# Swapping side chains on a minibinder against a DMP19-family protein

The starting design was a 66-residue minibinder, and its target was a Vibrionaceae protein containing a DNA mimic protein DMP19 C-terminal domain. All structures and binding effects here were computed rather than measured, and could be mistaken.

Target sequence: MKELIEKHKQGDLSDSDLIYCVYEFLFSKTMRDTEFSCLSESERHLFYTLALEGQVLNGGFYQYFDSCDGDNIFHAIEGFEVIGLRSAKKIAMKTLLLFQNSSPSMNEDVRREQLQGLTVKDFGVLQTLSHEFADLESENAKLFVRFIYSLS

Starting binder: MDFLEELYEELKNMPSSEAISILYRYYDDYRNNNDDDDDDDVDKRFKRFIDAFRYRQARIKRQERR

This is the structural model for those sequences.
């Protein structure tokens, strides 16, 4: 972590590169530890939010909820609050409203059934929210970088 | 001993789309040859690896857009 921060300070890494390298560092620590017990609380907040960002930027919120990363939606929402990503938190919370009782399941199979129950209008809302999230990328990167610096 | 970790490290050296394709093939082969659907830990690890390369792919696509 400190080496990545030093490279970023020296201008050798962009914000985006630092964020990806940090994600990769945290992912590598958890390859055998699917319960993430080796991560600190702050590292968990960071990992859950970055995992959401990666899926949403790749294929939108539908892809996120269709993936195993979607199990952690409530942890990601908490992480957005802790890191200070208020706009990202608001968007993520709006996605909950598309699920019965505002409650996407933490069980992947049950959650996939919930996704199949969404209307064409609901899919359109997910796509709109995905675009809104993607529009925050530069703003979110600045806050992620500030949080990463606070961990060293 | 941990084949999955070694596989991930090798796949990092290739484009994300190729890595994802290889992971799907290994996962299909694993399930067909050794799996009676009781090894949820292995399933989860494969899916996590795919998600990690999807994240890397998102970063590359944005850099290519300039």
């Amino acid at each position: 972590m400190k080496e990545l921060i030093e490279k970023h300070k020296q201008g050798d890494l962009s914000d985006s590169d630092l964020i990806y390298c940090v994600y990769e560092f945290l992912f590598s620590k958890t390859m055998r530890d699917t319960e993430f017990s080796c991560l600190s609380e702050s590292e968990r907040h960071l990992f859950y939010t970055l995992a959401l960002e990666g899926q949403v930027l790749n294929g939108g919120f539908y892809q996120y909820f269709d993936s195993c990363d979607g199990d952690n939606i409530f942890h990601a929402i908490e992480g957005f609050e802790v890191i200070g990503l208020r706009s990202a938190k608001k968007i993520a919370m709006k996605t909950l409203l598309l699920f019965q009782n505002s409650s996407p399941s933490m069980n992947e199979d049950v959650r996939r059934e919930q996704l199949q129950g969404l209307t064409v209008k609901d899919f359109g809302v997910l796509q709109t929210l995905s675009h809104e999230f993607a529009d925050l990328e530069s703003e979110n990167a600045k806050l992620f970088v500030r949080f990463i610096y606070s961990l060293s | 001993m941990d084949f999955l970790e070694e596989l991930y490290e090798e796949l990092k050296n290739m484009p994300s789309s190729e890595a994802i394709s290889i992971l799907y093939r290994y996962y299909d082969d694993y399930r067909n040859n050794n799996d009676d659907d009781d090894d949820d830990d292995v399933d989860k690890r494969f899916k996590r690896f795919i998600d990690a390369f999807r994240y890397r792919q998102a970063r590359i696509k944005r850099q290519e857009r300039r």

The binder laid helix 3 across a mostly helical, acid-rich surface. Its R48, F49 and A52 gathered around target F27, while Y55, R56 and R59 lay against target Y20. Helix 1 and the nearby D2 reached target E24, F27, M31 and R32.

Each mutant was made from, and compared with, the best design so far, called the parent. Swaps always refer to binder residues.

## 1. R54W

Binder R54, on helix 3, rested against target N58 and Q63, with a backbone hydrogen bond to N58. With tryptophan there, affinity was predicted to fall, so the parent stayed.

W54 kept those contacts, but binder D51 and A58 eased away from target Q55 and L57, respectively. A rigid, bulky ring may have sat awkwardly in this polar patch.

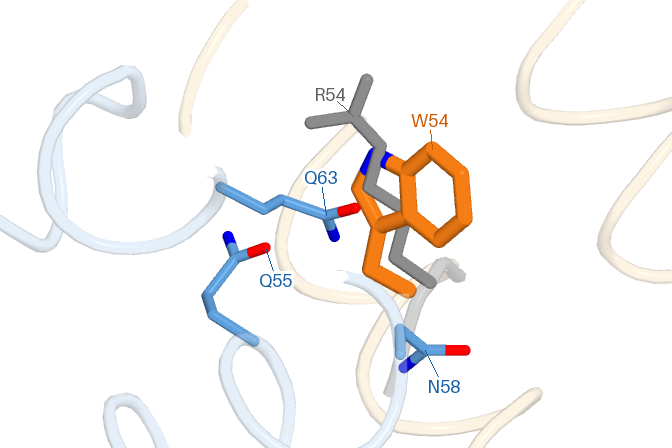
R54W beside target Q55, N58 and Q63, with the old side chain gray, the new one orange and target residues blue. These views use one predicted model apiece and draw its polar contacts as dashes; the text counts only contacts that most of the models share.

## 2. D41E, R45D, R54Y

All three lay on helix 3. D41 grazed target T34, R45 hydrogen-bonded to the target M31 backbone beside R32, and R54 met target N58 and Q63. This mutant was likely on par with the parent and was not kept.

The pose shifted. E41 and D45 made no lasting contact, Y54 touched only target N58, and binder D2 and K47 lost their salt bridges. Relief of repulsion between binder R45 and target R32 may have offset the losses.

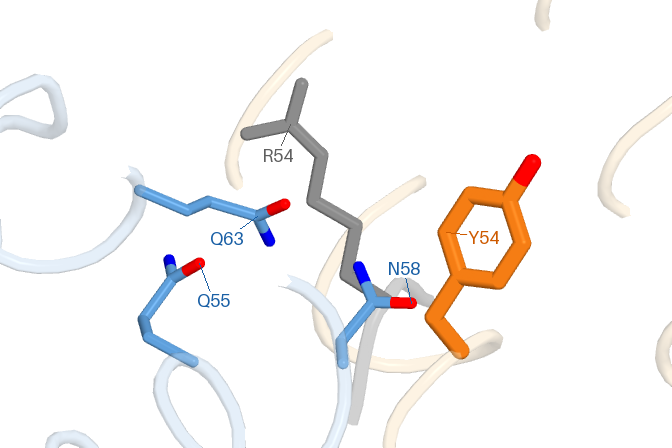
R54Y with target Q55, N58 and Q63.

## 3. D2Y, K47P, D51P

D2, in a loop, formed a salt bridge with target R32. On helix 3, K47 paired with target E108, and D51 lay against target Q55 and D69. For this mutant, the modelled interface bound far worse, and the parent stood.

No reliable placement emerged. Proline cannot donate a backbone hydrogen bond, so two of them probably disrupted the main binding helix, though the lost charge pairs could also have mattered.

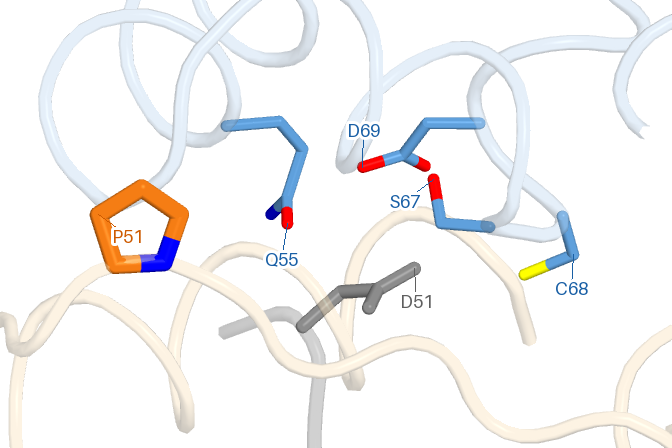
D51P, laid onto the parent's pose, with target Q55, S67, C68 and D69.

## 4. Y8N

Y8, on helix 1, hydrogen-bonded to target E24 and covered target F27 and M31. The mutant looked like a far weaker binder in the prediction and was dropped.

Its position on the target became uncertain. Asparagine can hydrogen-bond, but it lacks tyrosine's reach and broad ring, which probably anchored helix 1 to this hydrophobic patch.

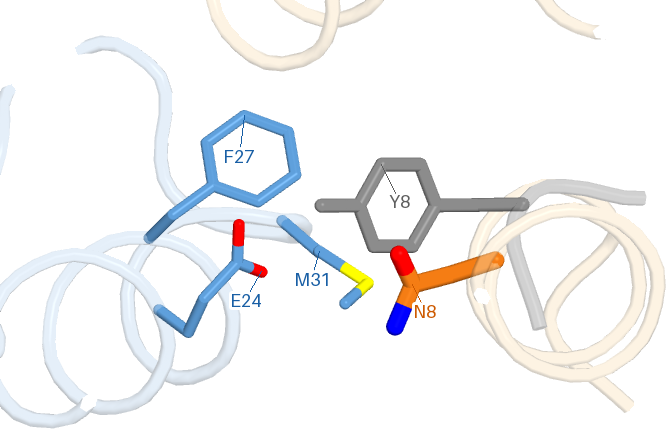
Y8N with target E24, F27 and M31.

## 5. A52S

A52, midway along helix 3, sat against the ring of target F27. With serine in its place, affinity was expected to decrease, and the parent was retained.

S52 still touched target F27. The likely cost was burying a hydroxyl without a hydrogen-bond partner where a methyl group had fitted well.

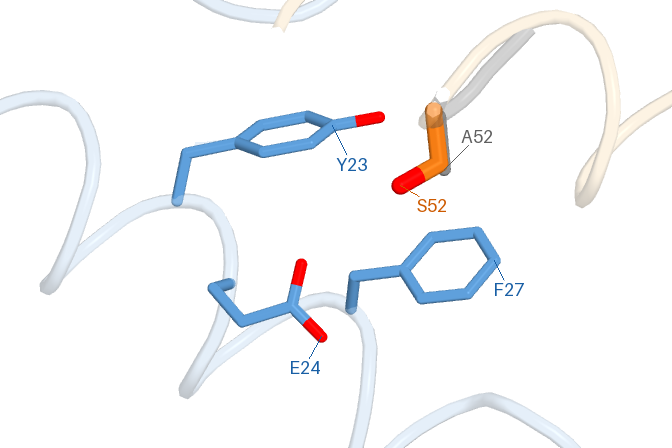
A52S with target Y23, E24 and F27.

## 6. R54L, Q57S, R59Q

Binder R54 and Q57 both engaged target N58. Farther along helix 3, R59 hydrogen-bonded to target S16, leaned on Y20 and formed salt bridges with E53 and E137. The mutant was likely a poorer binder, so none of these swaps carried forward.

S57 preserved the bond to target N58, but L54 only brushed its neighbours and Q59 kept just target Y20. Contacts lost without replacement at either position could explain the decline.

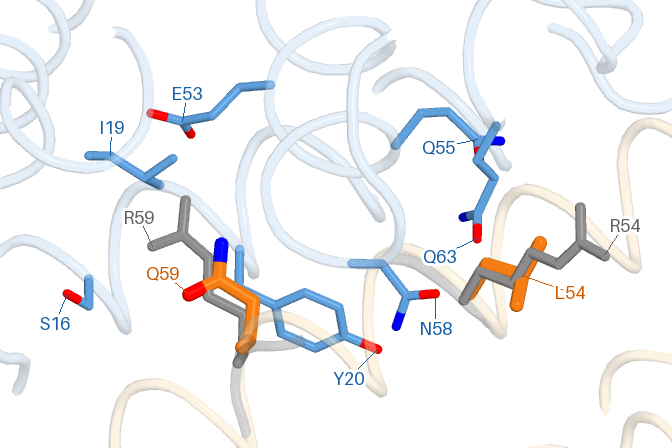
R59Q and R54L with target S16, I19, Y20, E53, Q55, N58 and Q63.

## 7. R54S

Here only R54, the partner of target N58 and Q63, was changed. The interface was computed to bind worse, leaving the parent in place.

S54 hardly reached the target, and binder R59 lost its hydrogen bond to target S16. Serine was polar but probably too short to span the gap.

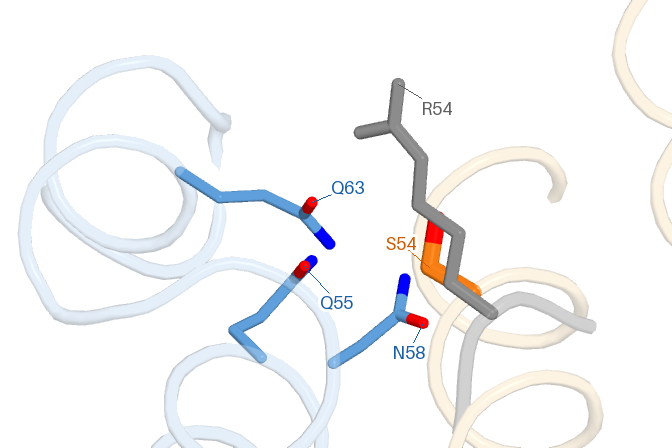
R54S with target Q55, N58 and Q63.

## 8. A52I, R56Y, R62F

On helix 3, A52 touched target F27, R56 touched target Y20, and R62 lay on target L57 while pairing with E137. The mutant looked far worse than the parent in the model and was set aside.

I52 now pressed against target Y20, Y23 and E24 as well, and Y56 stayed on Y20. F62 reached target A134 but gave up the salt bridge, and binder D2 lost target R32. More contact need not mean a better fit: isoleucine may have crowded a tight space, although its effect was not isolated.

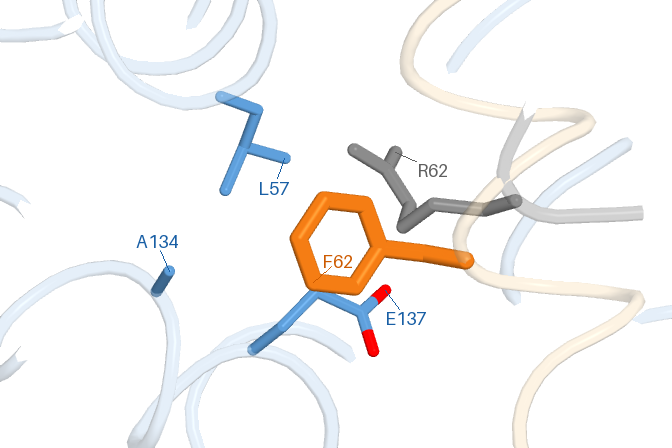
R62F with target L57, A134 and E137.

## 9. D41I, R48N, F49L

D41 skimmed target T34. R48 stretched across target F27, T30 and F36, hydrogen-bonding to the side chain and backbone of T30, and F49 covered target F27 and M31. With these swaps, predicted affinity dropped, and the parent remained.

I41 and L49 kept much the same contacts, whereas N48 fell short and lost the bonds to target T30. That made R48N the likeliest cause.

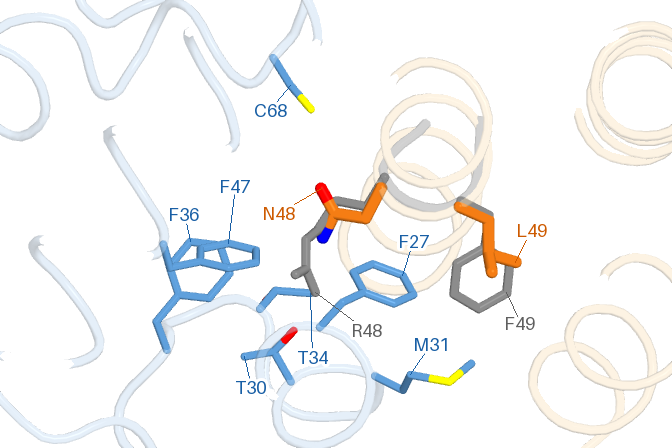
R48N and F49L with target F27, T30, M31, T34, F36, F47 and C68.

## 10. D2Y, E5S, R59M

D2 and the helix 1 residue E5 both formed salt bridges with target R32, and E5 also touched M31. R59 engaged target S16, Y20, E53 and E137. This was likely a much poorer binder and was discarded.

Y2 had no stable partner, S5 only grazed target M31, and M59 retained only target Y20. Stripping charge pairs from both ends of the interface probably hurt, but the blame could not be apportioned.

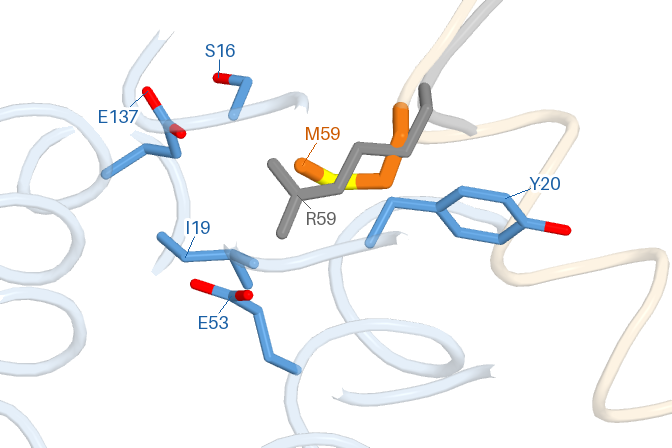
R59M with target S16, I19, Y20, E53 and E137.

## 11. R59Y

R59, with its links to target S16, Y20, E53 and E137, was now swapped alone. The interface was predicted to bind better, and this mutant became the parent.

Y59 lay against target S16, D17 and Y20 and hydrogen-bonded to D17, while binder Q63 gained a bond to target S16. The arginine's salt bridges were therefore replaceable. Tyrosine probably compensated with a broad ring and a well-placed hydroxyl, which neither glutamine nor methionine had offered.

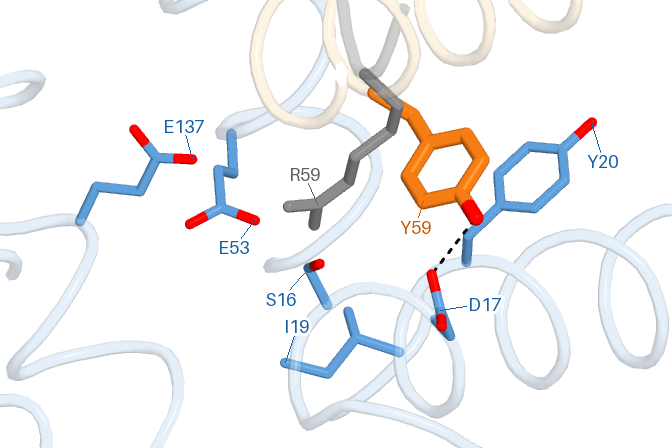
R59Y with target S16, D17, I19, Y20, E53 and E137.

## 12. K47F, R54N, Y55T

In the new parent, K47 paired with target E108, R54 touched target Q55, N58 and Q63, and Y55 lay among target Y20, Y23, L50 and G54. The mutant looked neither better nor worse in the prediction, so the R59Y parent stayed.

F47 moved onto target C68, N54 hydrogen-bonded to target Q55, and T55 kept its predecessor's partners except L50. The new contacts may have balanced the lost salt bridge and the smaller side chain at 55.

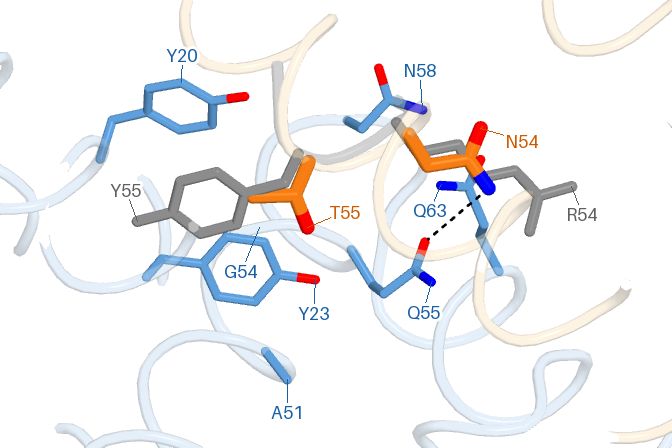
Y55T and R54N with target Y20, Y23, A51, G54, Q55, N58 and Q63.

## 13. D2N, K12I, K44A

D2 paired with target R32, K12 on helix 1 lightly touched target E24, and K44 on helix 3 rested on target T34. With these swaps, affinity was expected to fall sharply, and the parent was kept.

None of the replacements held on to the target. The lost salt bridge may have contributed, as may the removal of lysines facing an acidic surface, but these modest contacts did not fully explain so large a drop.

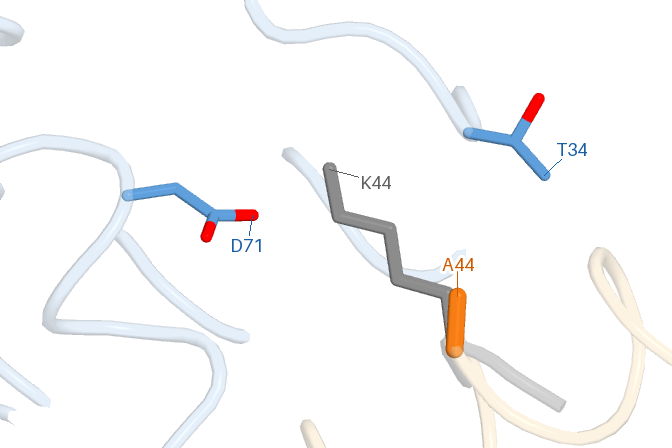
K44A with target T34 and D71.

## 14. D41S

D41, early in helix 3, made only glancing contact with target T34. The mutant was likely level with the parent and was not adopted.

S41 made no persistent contact, while binder K44 gained a salt bridge with target D71. Position 41 seemed too peripheral to matter much.

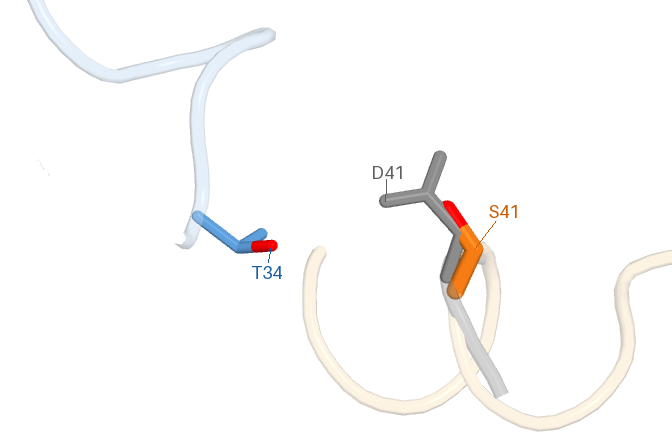
D41S with target T34.

## 15. R48I

R48 lay across target F27, T30 and F36 and hydrogen-bonded to T30. With isoleucine, the computed interface bound far worse, so the parent stood.

I48 touched target F27, T34 and F36 but made no hydrogen bonds, and binder D2 lost its salt bridge with target R32. Together with the asparagine mutant, this suggested that the site needed both arginine's long stalk and its hydrogen-bonding tip.

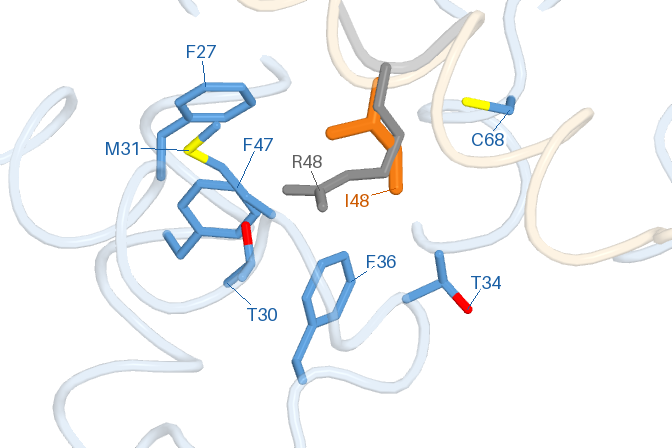
R48I with target F27, T30, M31, T34, F36, F47 and C68.

## 16. R54Q

R54 lay against target Q55, N58 and Q63, with its backbone bond to N58. The glutamine mutant looked about equal in predicted binding, and the parent was unchanged.

Q54 gave up target N58 and Q63 but hydrogen-bonded to Q55, as asparagine had. Positive charge seemed dispensable here when another polar contact took its place.

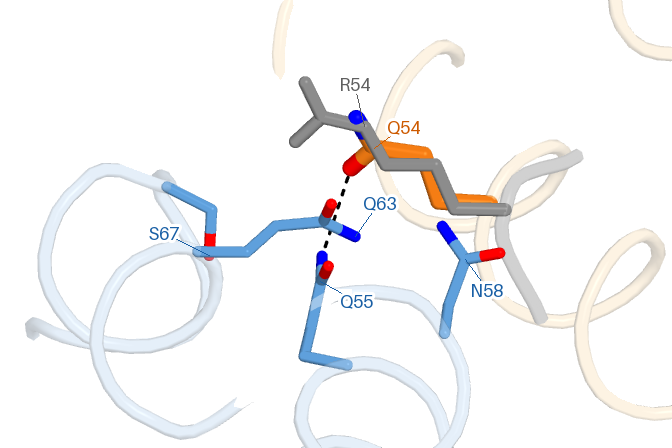
R54Q with target Q55, N58, Q63 and S67.

## 17. F49L, D51S, Q63K

On helix 3, F49 covered target F27 and M31, D51 touched target Q55 and sat close to the like-charged D69, and binder Q63 hydrogen-bonded to target S16 and D17. With these swaps, predicted affinity rose, and the mutant became the parent.

S51 hydrogen-bonded to target Q55 and D69, K63 formed a salt bridge with target D17, and L49 kept only target F27. Binder K44 and R54 also gained polar links to target D71 and Q55, respectively. Removing a repulsion and adding a charge pair plausibly suited this acidic surface, though no swap could be credited alone.

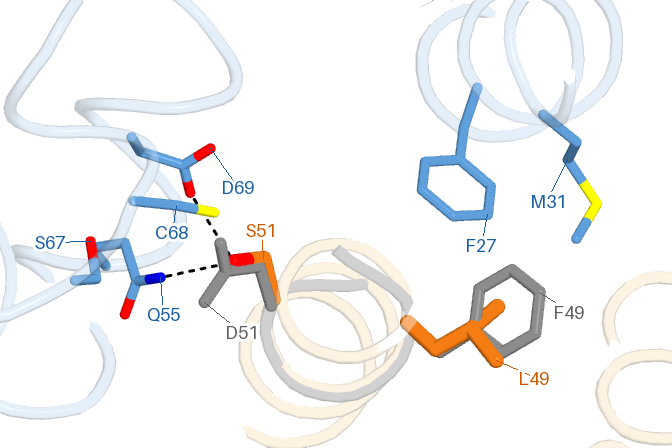
D51S and F49L with target F27, M31, Q55, S67, C68 and D69.

## What the target wants from a binder

The best design carried R59Y together with F49L, D51S and Q63K. It had a confidently modelled interface and was predicted to bind far better than the start.

Final binder: MDFLEELYEELKNMPSSEAISILYRYYDDYRNNNDDDDDDDVDKRFKRLISAFRYRQAYIKRKERR

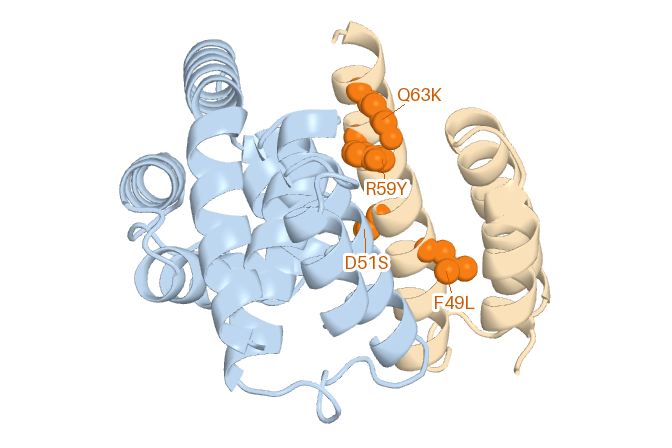
The final complex, with the target pale blue, the binder pale orange and side chains that differ from the start as orange spheres.

The predictions favored a close fit around target F27: binder Y8 covering it while bonding to target E24, R48 reaching past it to target T30, and a small, nonpolar A52. Both phenylalanine and leucine served at binder position 49. Near target D17 and Y20, they favored tyrosine at 59.

Around this core, they favored complementary polar groups. Arginine or glutamine suited binder position 54, near target Q55 and N58. With less certainty, since these were changed only in groups, they favored acidic D2 and E5 facing target R32, neutral S51 beside target D69, and basic K63 and R62 facing target D17 and E137. Binder position 41 appeared tolerant.

The predictions argued against shortening binder Y8 or R48, putting a hydroxyl at 52, and placing tryptophan or serine at 54. Bulk at 52, prolines within helix 3 and wholesale removal of charge pairs at the rim also looked best avoided.